# Fitting a nanobody to Arabidopsis FAD synthetase 1

How can one binder suit both greasy side chains and flexible, positively charged ones? This site on chloroplastic FAD synthetase 1 (RIBF1) from Arabidopsis thaliana mixes hydrophobic residues with arginine-rich loops, and any polar group buried there needs a partner to replace water.

Target sequence: AEGLSPVAGGIVALGKFDALHIGHRELAIQAARIGTPYLLSFVGLAEVLGWKPRAPIVAKCDRKRVLSSWASYCGNIAPVEFEIEFASVRHLNPQQFVEKLSRELRVCGVVAGENYRFGYRASGDASELVRLCKDFGISAYIINSVMDKNQVSVNTEEEDSKSKERGQVSSTRVRHALAAGDVRYVTELLGRPHRVISRTRTQDLTSKRGRISLQTSSLLNLPPGNGVYKACSLIVGDKHPISCKVIVDTSNLYIETEEERFHNSDESQEFQLLGIEFG

Starting nanobody: ELQLVESGGGLVQAGGSLTVSCAASGFTFSDYAMGWSRQAPGKERELVAAITYGGSTYYADTVKGRFTISRDNAKNTLYLQMNSLKPEDTAMYYCAAKPDYWGYDLSDDFDYWGQGTQVTVSG

Backbone model:
Amino acid sequence: AEGLSPVAGGIVALGKFDALHIGHRELAIQAARIGTPYLLSFVGLAEVLGWKPRAPIVAKCDRKRVLSSWASYCGNIAPVEFEIEFASVRHLNPQQFVEKLSRELRVCGVVAGENYRFGYRASGDASELVRLCKDFGISAYIINSVMDKNQVSVNTEEEDSKSKERGQVSSTRVRHALAAGDVRYVTELLGRPHRVISRTRTQDLTSKRGRISLQTSSLLNLPPGNGVYKACSLIVGDKHPISCKVIVDTSNLYIETEEERFHNSDESQEFQLLGIEFG
Amino acid sequence: ELQLVESGGGLVQAGGSLTVSCAASGFTFSDYAMGWSRQAPGKERELVAAITYGGSTYYADTVKGRFTISRDNAKNTLYLQMNSLKPEDTAMYYCAAKPDYWGYDLSDDFDYWGQGTQVTVSG
């Protein structure tokens, strides 16, 4: 008999959690209402599929912070991300995948969106997930898509049904908003300010004439488009955020702040992680 | 090297029909869901239709009943038959592809795009 899997007895949210946007958060919230929440993620897709990976929306090293911030929505239990190598499940049909969830991973339930696809060549859909889960003794809960809506009538009740809807919250929409430099809209889609992480040489953290210069190649995740962003925060280690202006161009990211030197208790490190929040 | 090449765009009168096609190369076509997106000047890009290898489809509400997506897996070709065209359908139409893998939303997450073909509907 094998020991219990890390997600045994839990409620697993199923999906592609690249952006950790408010739609992803809703899946975690619903999982937490039922039991111990996990996000089930696949890794290694680009290698298996032979394609060039895109820059991530959320830096890998920043994912735990984002998920921890969801604890207040999830009954004070931050969801935990569980990773599966895509190569190990790529060819499973829908029934085989649900059998794996039940017998190998021993999950208690699953939560998925209404447009969810799974199994080899996406042969399974949400209704088949529900049916198969019932057959294998797993609870299944299908969650409606989270829609991105403008507030239309903030001071009137006359046209509630006339809300202007910009469509489903999605990772594609986050990427387009980032490329356009619309960081306020990105904040709405993510439910948090977008944080870009840079792996920066410690010697480069010293401000020169109120400006720190970083190469775009040092960024661990997708920055917003070229432009000037006036309401940003710089995060160095565990210190309080420092207000700054950020200028993004093709090759460089410039941070302008009144602080001339950043205090870092671990100045012996050759590299430091630097966080830049937009908005 | 993955390539998506659209063709068949042009000028058409309102109420008319047009078929656009997309020739795909450089990847295993059967491993990909395919789709059509469009972008009119000043508007956000809109996914119009998508189709899995197995034939499951998605259509935007704005085109349901008028547009039909199909694919010929033997010829690595994607099609969009557009009927009852309206001036609002005027846009650049882009062929799109995404891996047909687990845990994805058929209405989103396309990774690869062609150069597009212009469809102009005159009233």
């Amino acid at each position: 008999a094998e020991g219990l899997s890390p997600v045994a007895g839990g409620i697993v949210a199923l999906g592609k959690f690249d952006a950790l946007h408010i739609g992803h958060r809703e899946l975690a919230i619903q999982a937490a209402r039922i039991g111990t929440p996990y996000l089930l993620s696949f890794v290694g897709l680009a290698e298996v599929l032979g394609w060039k990976p895109r820059a991530p929306i959320v830096a890998k090293c920043d994912r735990k912070r984002v998920l921890s911030s969801w604890a207040s929505y999830c009954g004070n239990i931050a969801p935990v991300e569980f990773e599966i190598e895509f190569a190990s499940v790529r060819h499973l049909n829908p029934q085989q995948f649900v059998e794996k969830l039940s017998r190998e991973l021993r999950v208690c339930g699953v939560v998925a969106g209404e447009n969810y696809r799974f199994g080899y060549r996406a042969s399974g859909d949400a209704s088949e997930l529900v049916r198969l889960c019932k057959d294998f003794g797993i609870s299944a809960y299908i969650i409606n898509s989270v829609m991105d809506k403008n507030q239309v009538s903030v001071n009137t009740e006359e046209e509630d049904s006339k809300s202007k809807e910009r469509g489903q919250v999605s990772s594609t929409r986050v990427r387009h908003a980032l490329a356009a430099g619309d960081v306020r809209y990105v904040t709405e889609l993510l439910g948090r300010p977008h944080r870009v992480i840079s792996r920066t040489r410690t010697q480069d953290l010293t401000s020169k004439r109120g400006r720190i210069s970083l190469q775009t190649s040092s960024l661990l995740n997708l920055p917003p488009g070229n432009g000037v962003y006036k309401a940003c925060s710089l995060i160095v280690g565990d210190k309080h955020p420092i207000s700054c202006k950020v200028i993004v161009d093709t090759s460089n990211l410039y941070i302008e702040t009144e602080e001339e030197r950043f205090h870092n208790s671990d100045e012996s490190q050759e590299f430091q992680l630097l966080g830049i929040e937009f908005g | 090297e993955l390539q998506l090449v659209e063709s068949g765009g042009g000028l058409v009168q309102a109420g008319g029909s047009l078929t656009v096609s997309c020739a795909a190369s450089g990847f295993t076509f059967s491993d990909y869901a395919m789709g059509w997106s469009r972008q009119a000047p000043g508007k956000e890009r809109e996914l119009v239709a998508a189709i899995t290898y197995g034939g499951s489809t998605y259509y935007a509400d704005t085109v349901k009943g008028r547009f039909t997506i199909s694919r010929d897996n033997a010829k690595n070709t994607l099609y969009l038959q557009m009927n009852s065209l309206k001036p609002e359908d005027t846009a650049m139409y882009y062929c799109a592809a995404k891996p047909d893998y687990w845990g994805y939303d058929l209405s989103d997450d396309f990774d690869y795009w062609g150069q597009g073909t212009q469809v102009t509907v005159s009233g």

Every structure and outcome here is computed, and none is measured. Numbering is sequential along each chain, not by an antibody scheme. Substitutions are always in the binder, whose binding loops are CDR1, CDR2 and CDR3. The starting nanobody is the first running best.

## D100S+Y104F

Problem: Suppose someone swaps D100S+Y104F into CDR3. Is that an upgrade for binding?

Solution: Yes, a predicted upgrade, and the new running best. Position 100 gives up its contact with target R121, while F104 keeps tyrosine's packing against target R117 and A122. Binder D109 gains a salt bridge to target K16. Neither substitution can be credited alone.

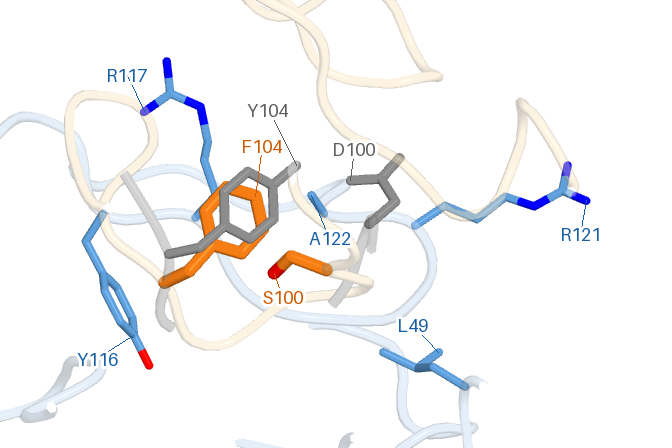
D100S+Y104F near target R117, R121 and A122, with old side chains gray, new ones orange and target residues blue. Dashes in these pictures mark polar contacts in a single prediction; the description keeps to bonds found in a majority of the models.

## K98G

Problem: Does the K98G mutant represent an improvement?

Solution: No; predicted binding is neither better nor worse, and K98 stays. This CDR3 lysine has no stable partner and glycine only grazes target W51, so little seems to be at stake.

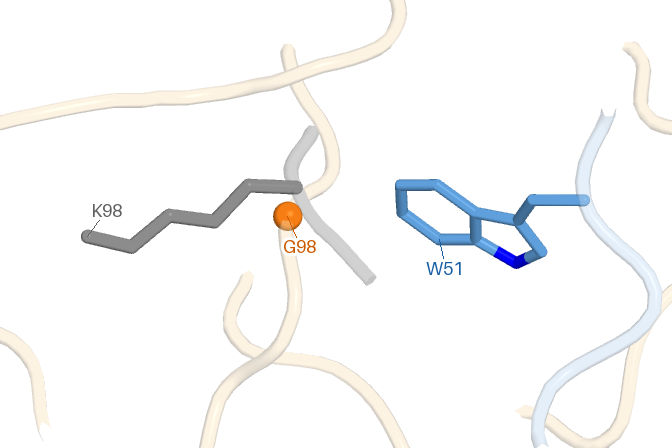
K98G beside target W51.

## S56Q+S100L

Problem: Would one anticipate S56Q+S100L to bind less well than the running best?

Solution: Yes, far weaker binding is predicted. In CDR2, Q56 still hydrogen-bonds to target R117, and in CDR3, L100 reaches target R121. However, binder Y53, T57 and Y58 lose contacts, suggesting that added bulk displaces CDR2.

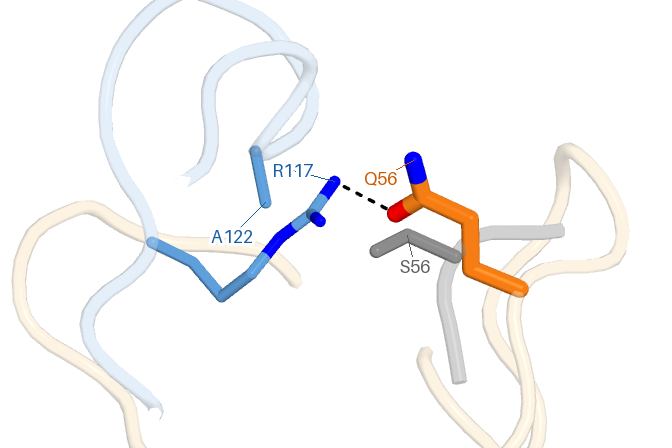
S56Q near target R117 and A122.

## S56E+D109R

Problem: Does S56E+D109R improve binding, or is it a liability?

Solution: It is a large predicted liability, with no reliable placement of the binder. Beforehand, S56 hydrogen-bonds to target R117, and D109 in CDR3 pairs with target K16 and R54. Arginine plausibly repels those last two, though S56E may share the blame.

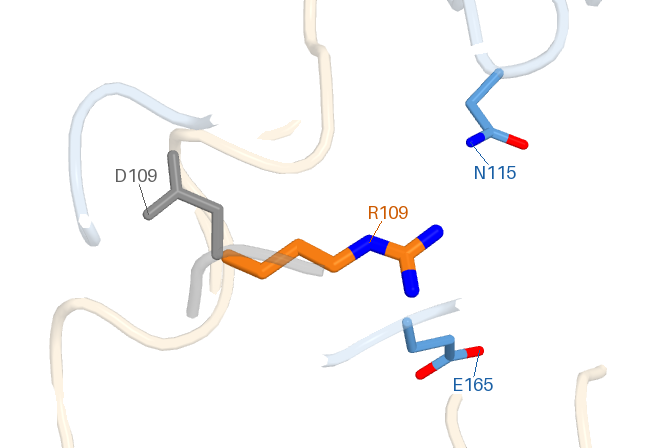
D109R near target N115 and E165, with the old binder overlaid on the new pose.

## K98G+F104Y

Problem: Would swapping in K98G+F104Y be an upgrade?

Solution: Yes, a slight predicted upgrade, which is carried forward. Y104 keeps the backbone hydrogen bond to target R117 but loses the ring packing, and G98 has no lasting contact. The gain may lie in binder D108's new hydrogen bonds to target H24 and S171.

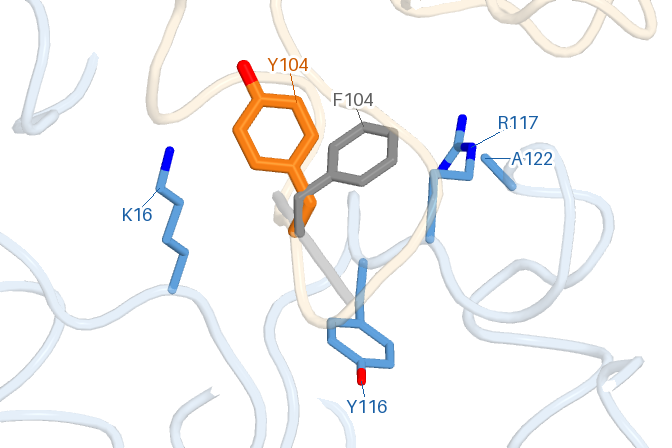
F104Y near target K16, R117 and A122.

## G98K+Y104E

Problem: Is G98K+Y104E an improvement?

Solution: No, a predicted regression. E104 lies against target K16 and loses the backbone bond to target R117. Since changing position 98 alone is neutral, replacing the ring with a charge is the likelier cause.

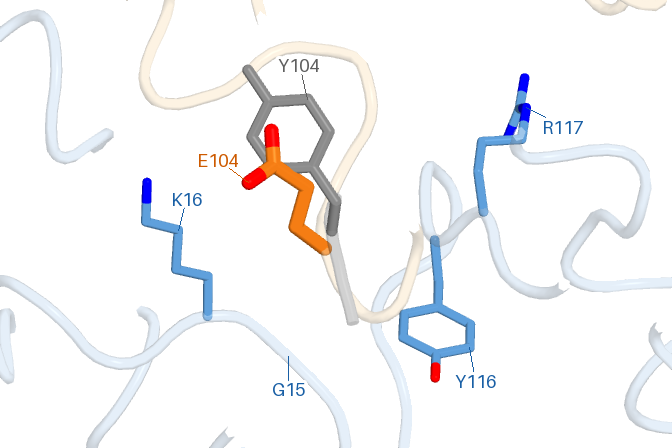
Y104E near target K16 and R117.

## Y101W+W102N+G103W

Problem: Should one anticipate weaker binding from Y101W+W102N+G103W?

Solution: Yes, far weaker binding is expected, and the pose becomes uncertain. In the running best, CDR3's Y101 rests on target L49 and F86, while W102 nestles among target F42, F86, V89, L92 and F97. Small, polar asparagine probably cannot fill that pocket, and the new tryptophans may crowd its entrance.

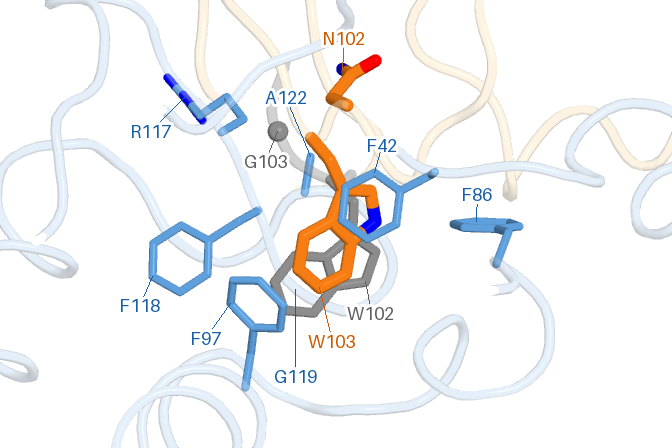
W102N+G103W near target F42, F86 and F97, with the old binder overlaid on the new pose.

## G98K+Y104F+F110W

Problem: Does G98K+Y104F+F110W help binding or hinder it?

Solution: It slightly improves predicted binding and becomes the running best. F104 again packs against target R117 and A122, W110 in CDR3 adds a backbone hydrogen bond to target R54, and K98 remains unengaged. The contributions are not separated.

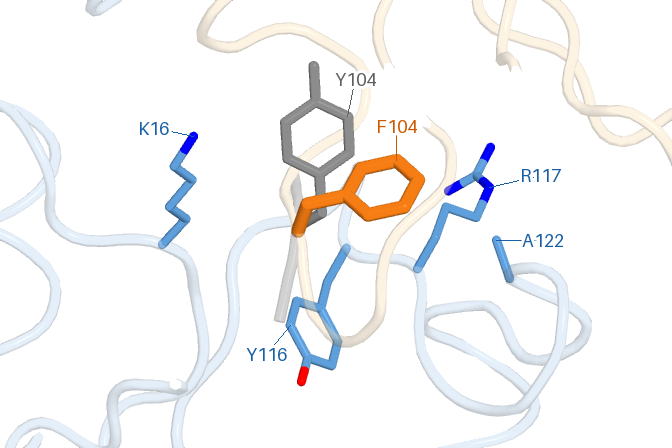
Y104F near target Y116, R117 and A122.

## S30D+D31Y+Y53S

Problem: Suppose S30D+D31Y+Y53S goes in. Is that an upgrade?

Solution: Yes, a predicted upgrade, and all three are kept. Two idle CDR1 positions find partners: D30 forms a salt bridge with target R121, and Y31 meets target L49 and W51 while hydrogen-bonding to target R90. In CDR2, S53 trades ring packing against target R121 for backbone-mediated hydrogen bonds, perhaps because a smaller residue lets the loop approach.

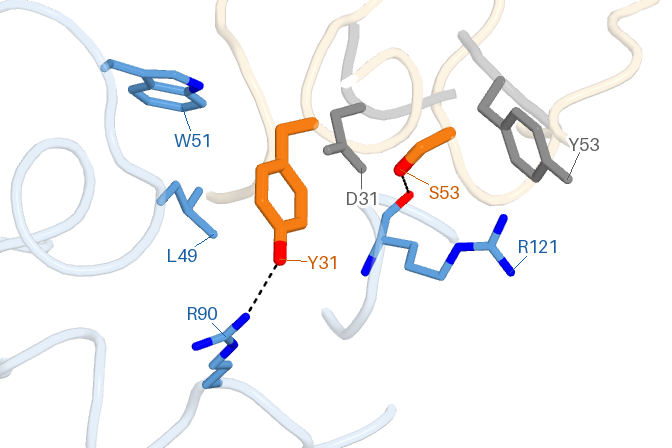
D31Y+Y53S with target L49, W51, R90 and R121.

## G35S+D108E+W110Y

Problem: Does G35S+D108E+W110Y represent an improvement?

Solution: Yes, a predicted improvement, and the new running best. The substituted residues explain little: S35 in CDR1 has no stable contact, E108 meets target S170 as aspartate does, and Y110 only brushes the target. Indirect gains may matter, as binder D109 pairs with target R173 and binder D111 hydrogen-bonds to target T172.

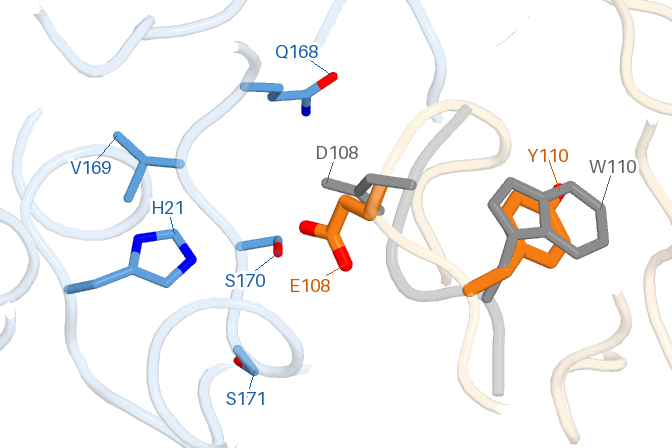
D108E+W110Y near target Q168, S170 and S171.

## T28D+L106I+Y110F

Problem: Would one anticipate T28D+L106I+Y110F to bind less well?

Solution: No, comparable binding is predicted, and the running best stands. In CDR3, the similarly sized I106 preserves leucine's backbone bond to target N115 and its packing against target R117. Position 28 in CDR1 stays unengaged, and position 110 marginal.

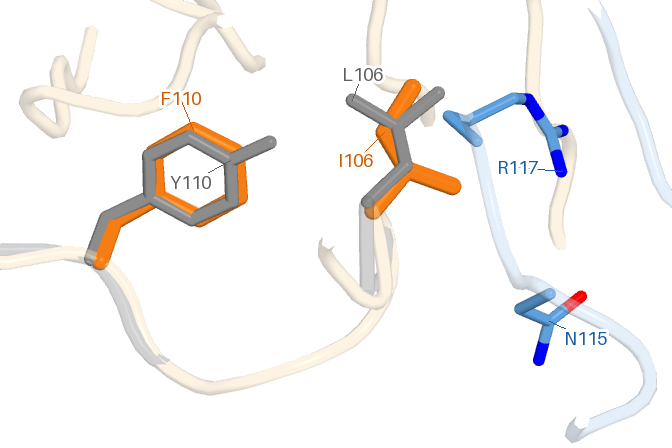
L106I+Y110F with target N115 and R117.

## S107T+Y110F+Y112I

Problem: Is S107T+Y110F+Y112I in CDR3 a benefit or a liability?

Solution: Neither; it is predicted to be neutral and is not kept. T107 retains a hydroxyl and the hydrogen bonds to target N115 and Q168. Positions 110 and 112 make little or no contact either way.

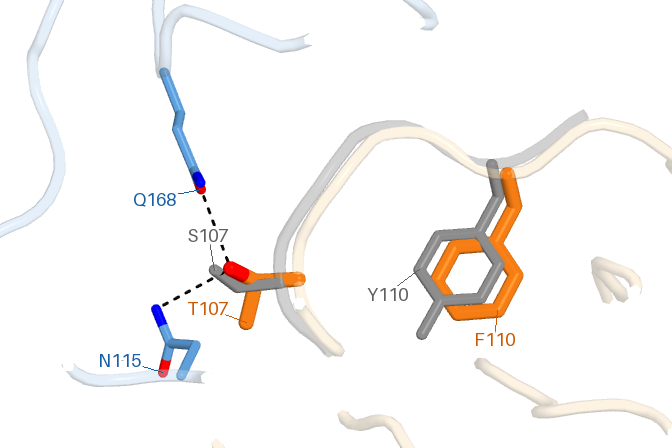
S107T+Y110F with target N115 and Q168.

## K98Y+Y110F

Problem: Would introducing K98Y+Y110F be an upgrade?

Solution: No, a predicted downgrade. Y98 gains a hydrogen bond to target K16, but binder D111 loses its bond to target T172, and binder W102 its contact with target R90. Y110F also occurs in neutral mutants, so the bulky ring at 98 is the likelier cause.

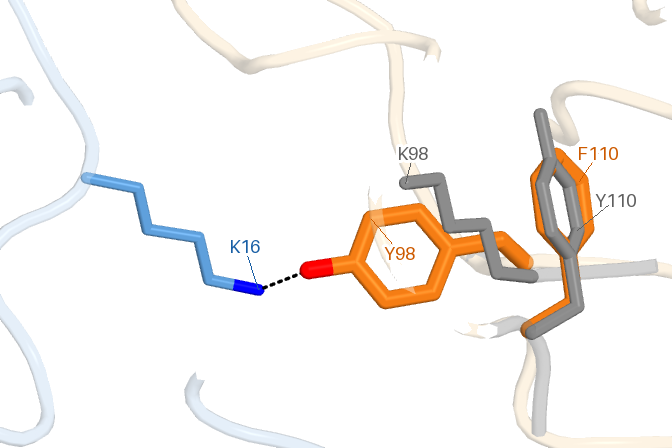
K98Y+Y110F with target K16.

## S56T+Y110F

Problem: Is the S56T+Y110F mutant an improvement?

Solution: No, a large predicted regression. T56 loses serine's hydrogen bond to target R117, and binder T52 loses contacts with target R117 and A122. F110 remains peripheral, which suggests that threonine's extra methyl unsettles CDR2.

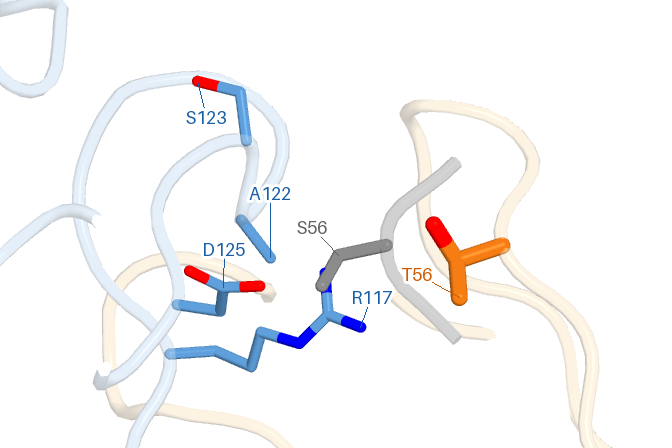
S56T near target R117, A122 and S123.

## Y32M+L106W+E108T

Problem: Should one anticipate weaker binding from Y32M+L106W+E108T?

Solution: Yes, far weaker binding is predicted, with no dependable pose. In the running best, Y32 in CDR1 touches target W51, L106 target R117, and E108 target S170. Tryptophan may be too large at 106, where isoleucine is tolerated, but any of the three could be responsible.

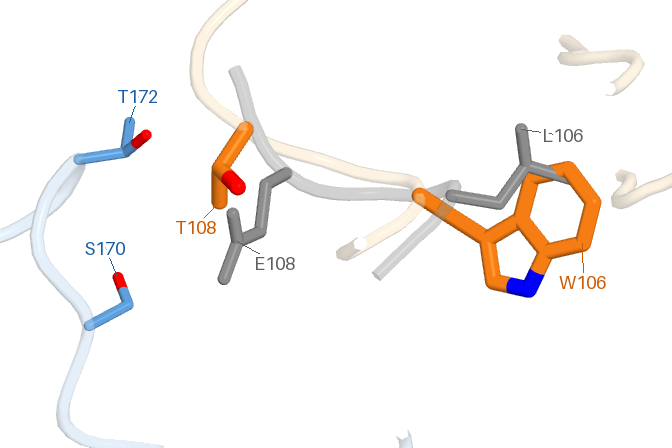
L106W+E108T near target S170 and T172, with the old binder overlaid on the new pose.

## What this target wants

The overall best carries S30D+D31Y+G35S+Y53S+D100S+Y104F+D108E+F110Y. Its interface is confidently modelled, and its predicted binding is far better than the starting nanobody's.

Final sequence: ELQLVESGGGLVQAGGSLTVSCAASGFTFDYYAMSWSRQAPGKERELVAAITSGGSTYYADTVKGRFTISRDNAKNTLYLQMNSLKPEDTAMYYCAAKPSYWGFDLSEDYDYWGQGTQVTVSG

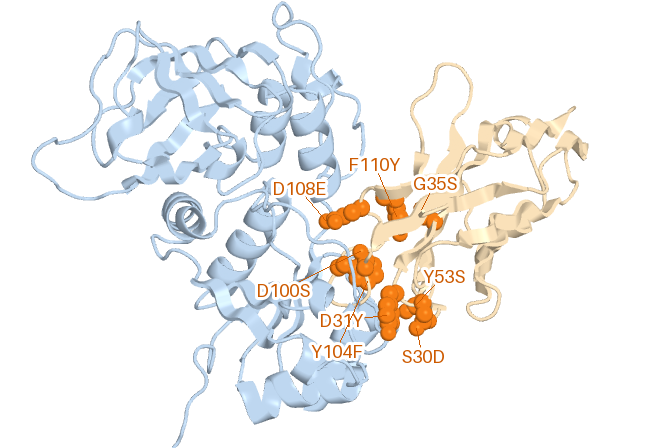
The whole final complex, with the target pale blue, the binder pale orange and side chains that differ from the start as orange spheres.

The predictions favor an aromatic core in CDR3: W102 in the hydrophobic pocket, Y101 beside it, and phenylalanine or tyrosine at 104. Binder G103, F104 and L106 pair with the target's backbone at R117 and N115. Position 106 suits a medium aliphatic side chain, and 107 a small hydroxyl-bearing one.

Around this core, they favor binder tyrosines at 31 and 32 against target W51, and serines at 53 and 56 beside the target's R117–A122 loop. Binder aspartates at 30, 109 and 111 answer target R121, R173 and R54, respectively.

They disfavor enlarging binder S56, disrupting Y101–G103, reversing the charge at 109, placing glutamate at 104, and adding bulky rings at 98 or 106. Each warning is inferred from mutants with several substitutions.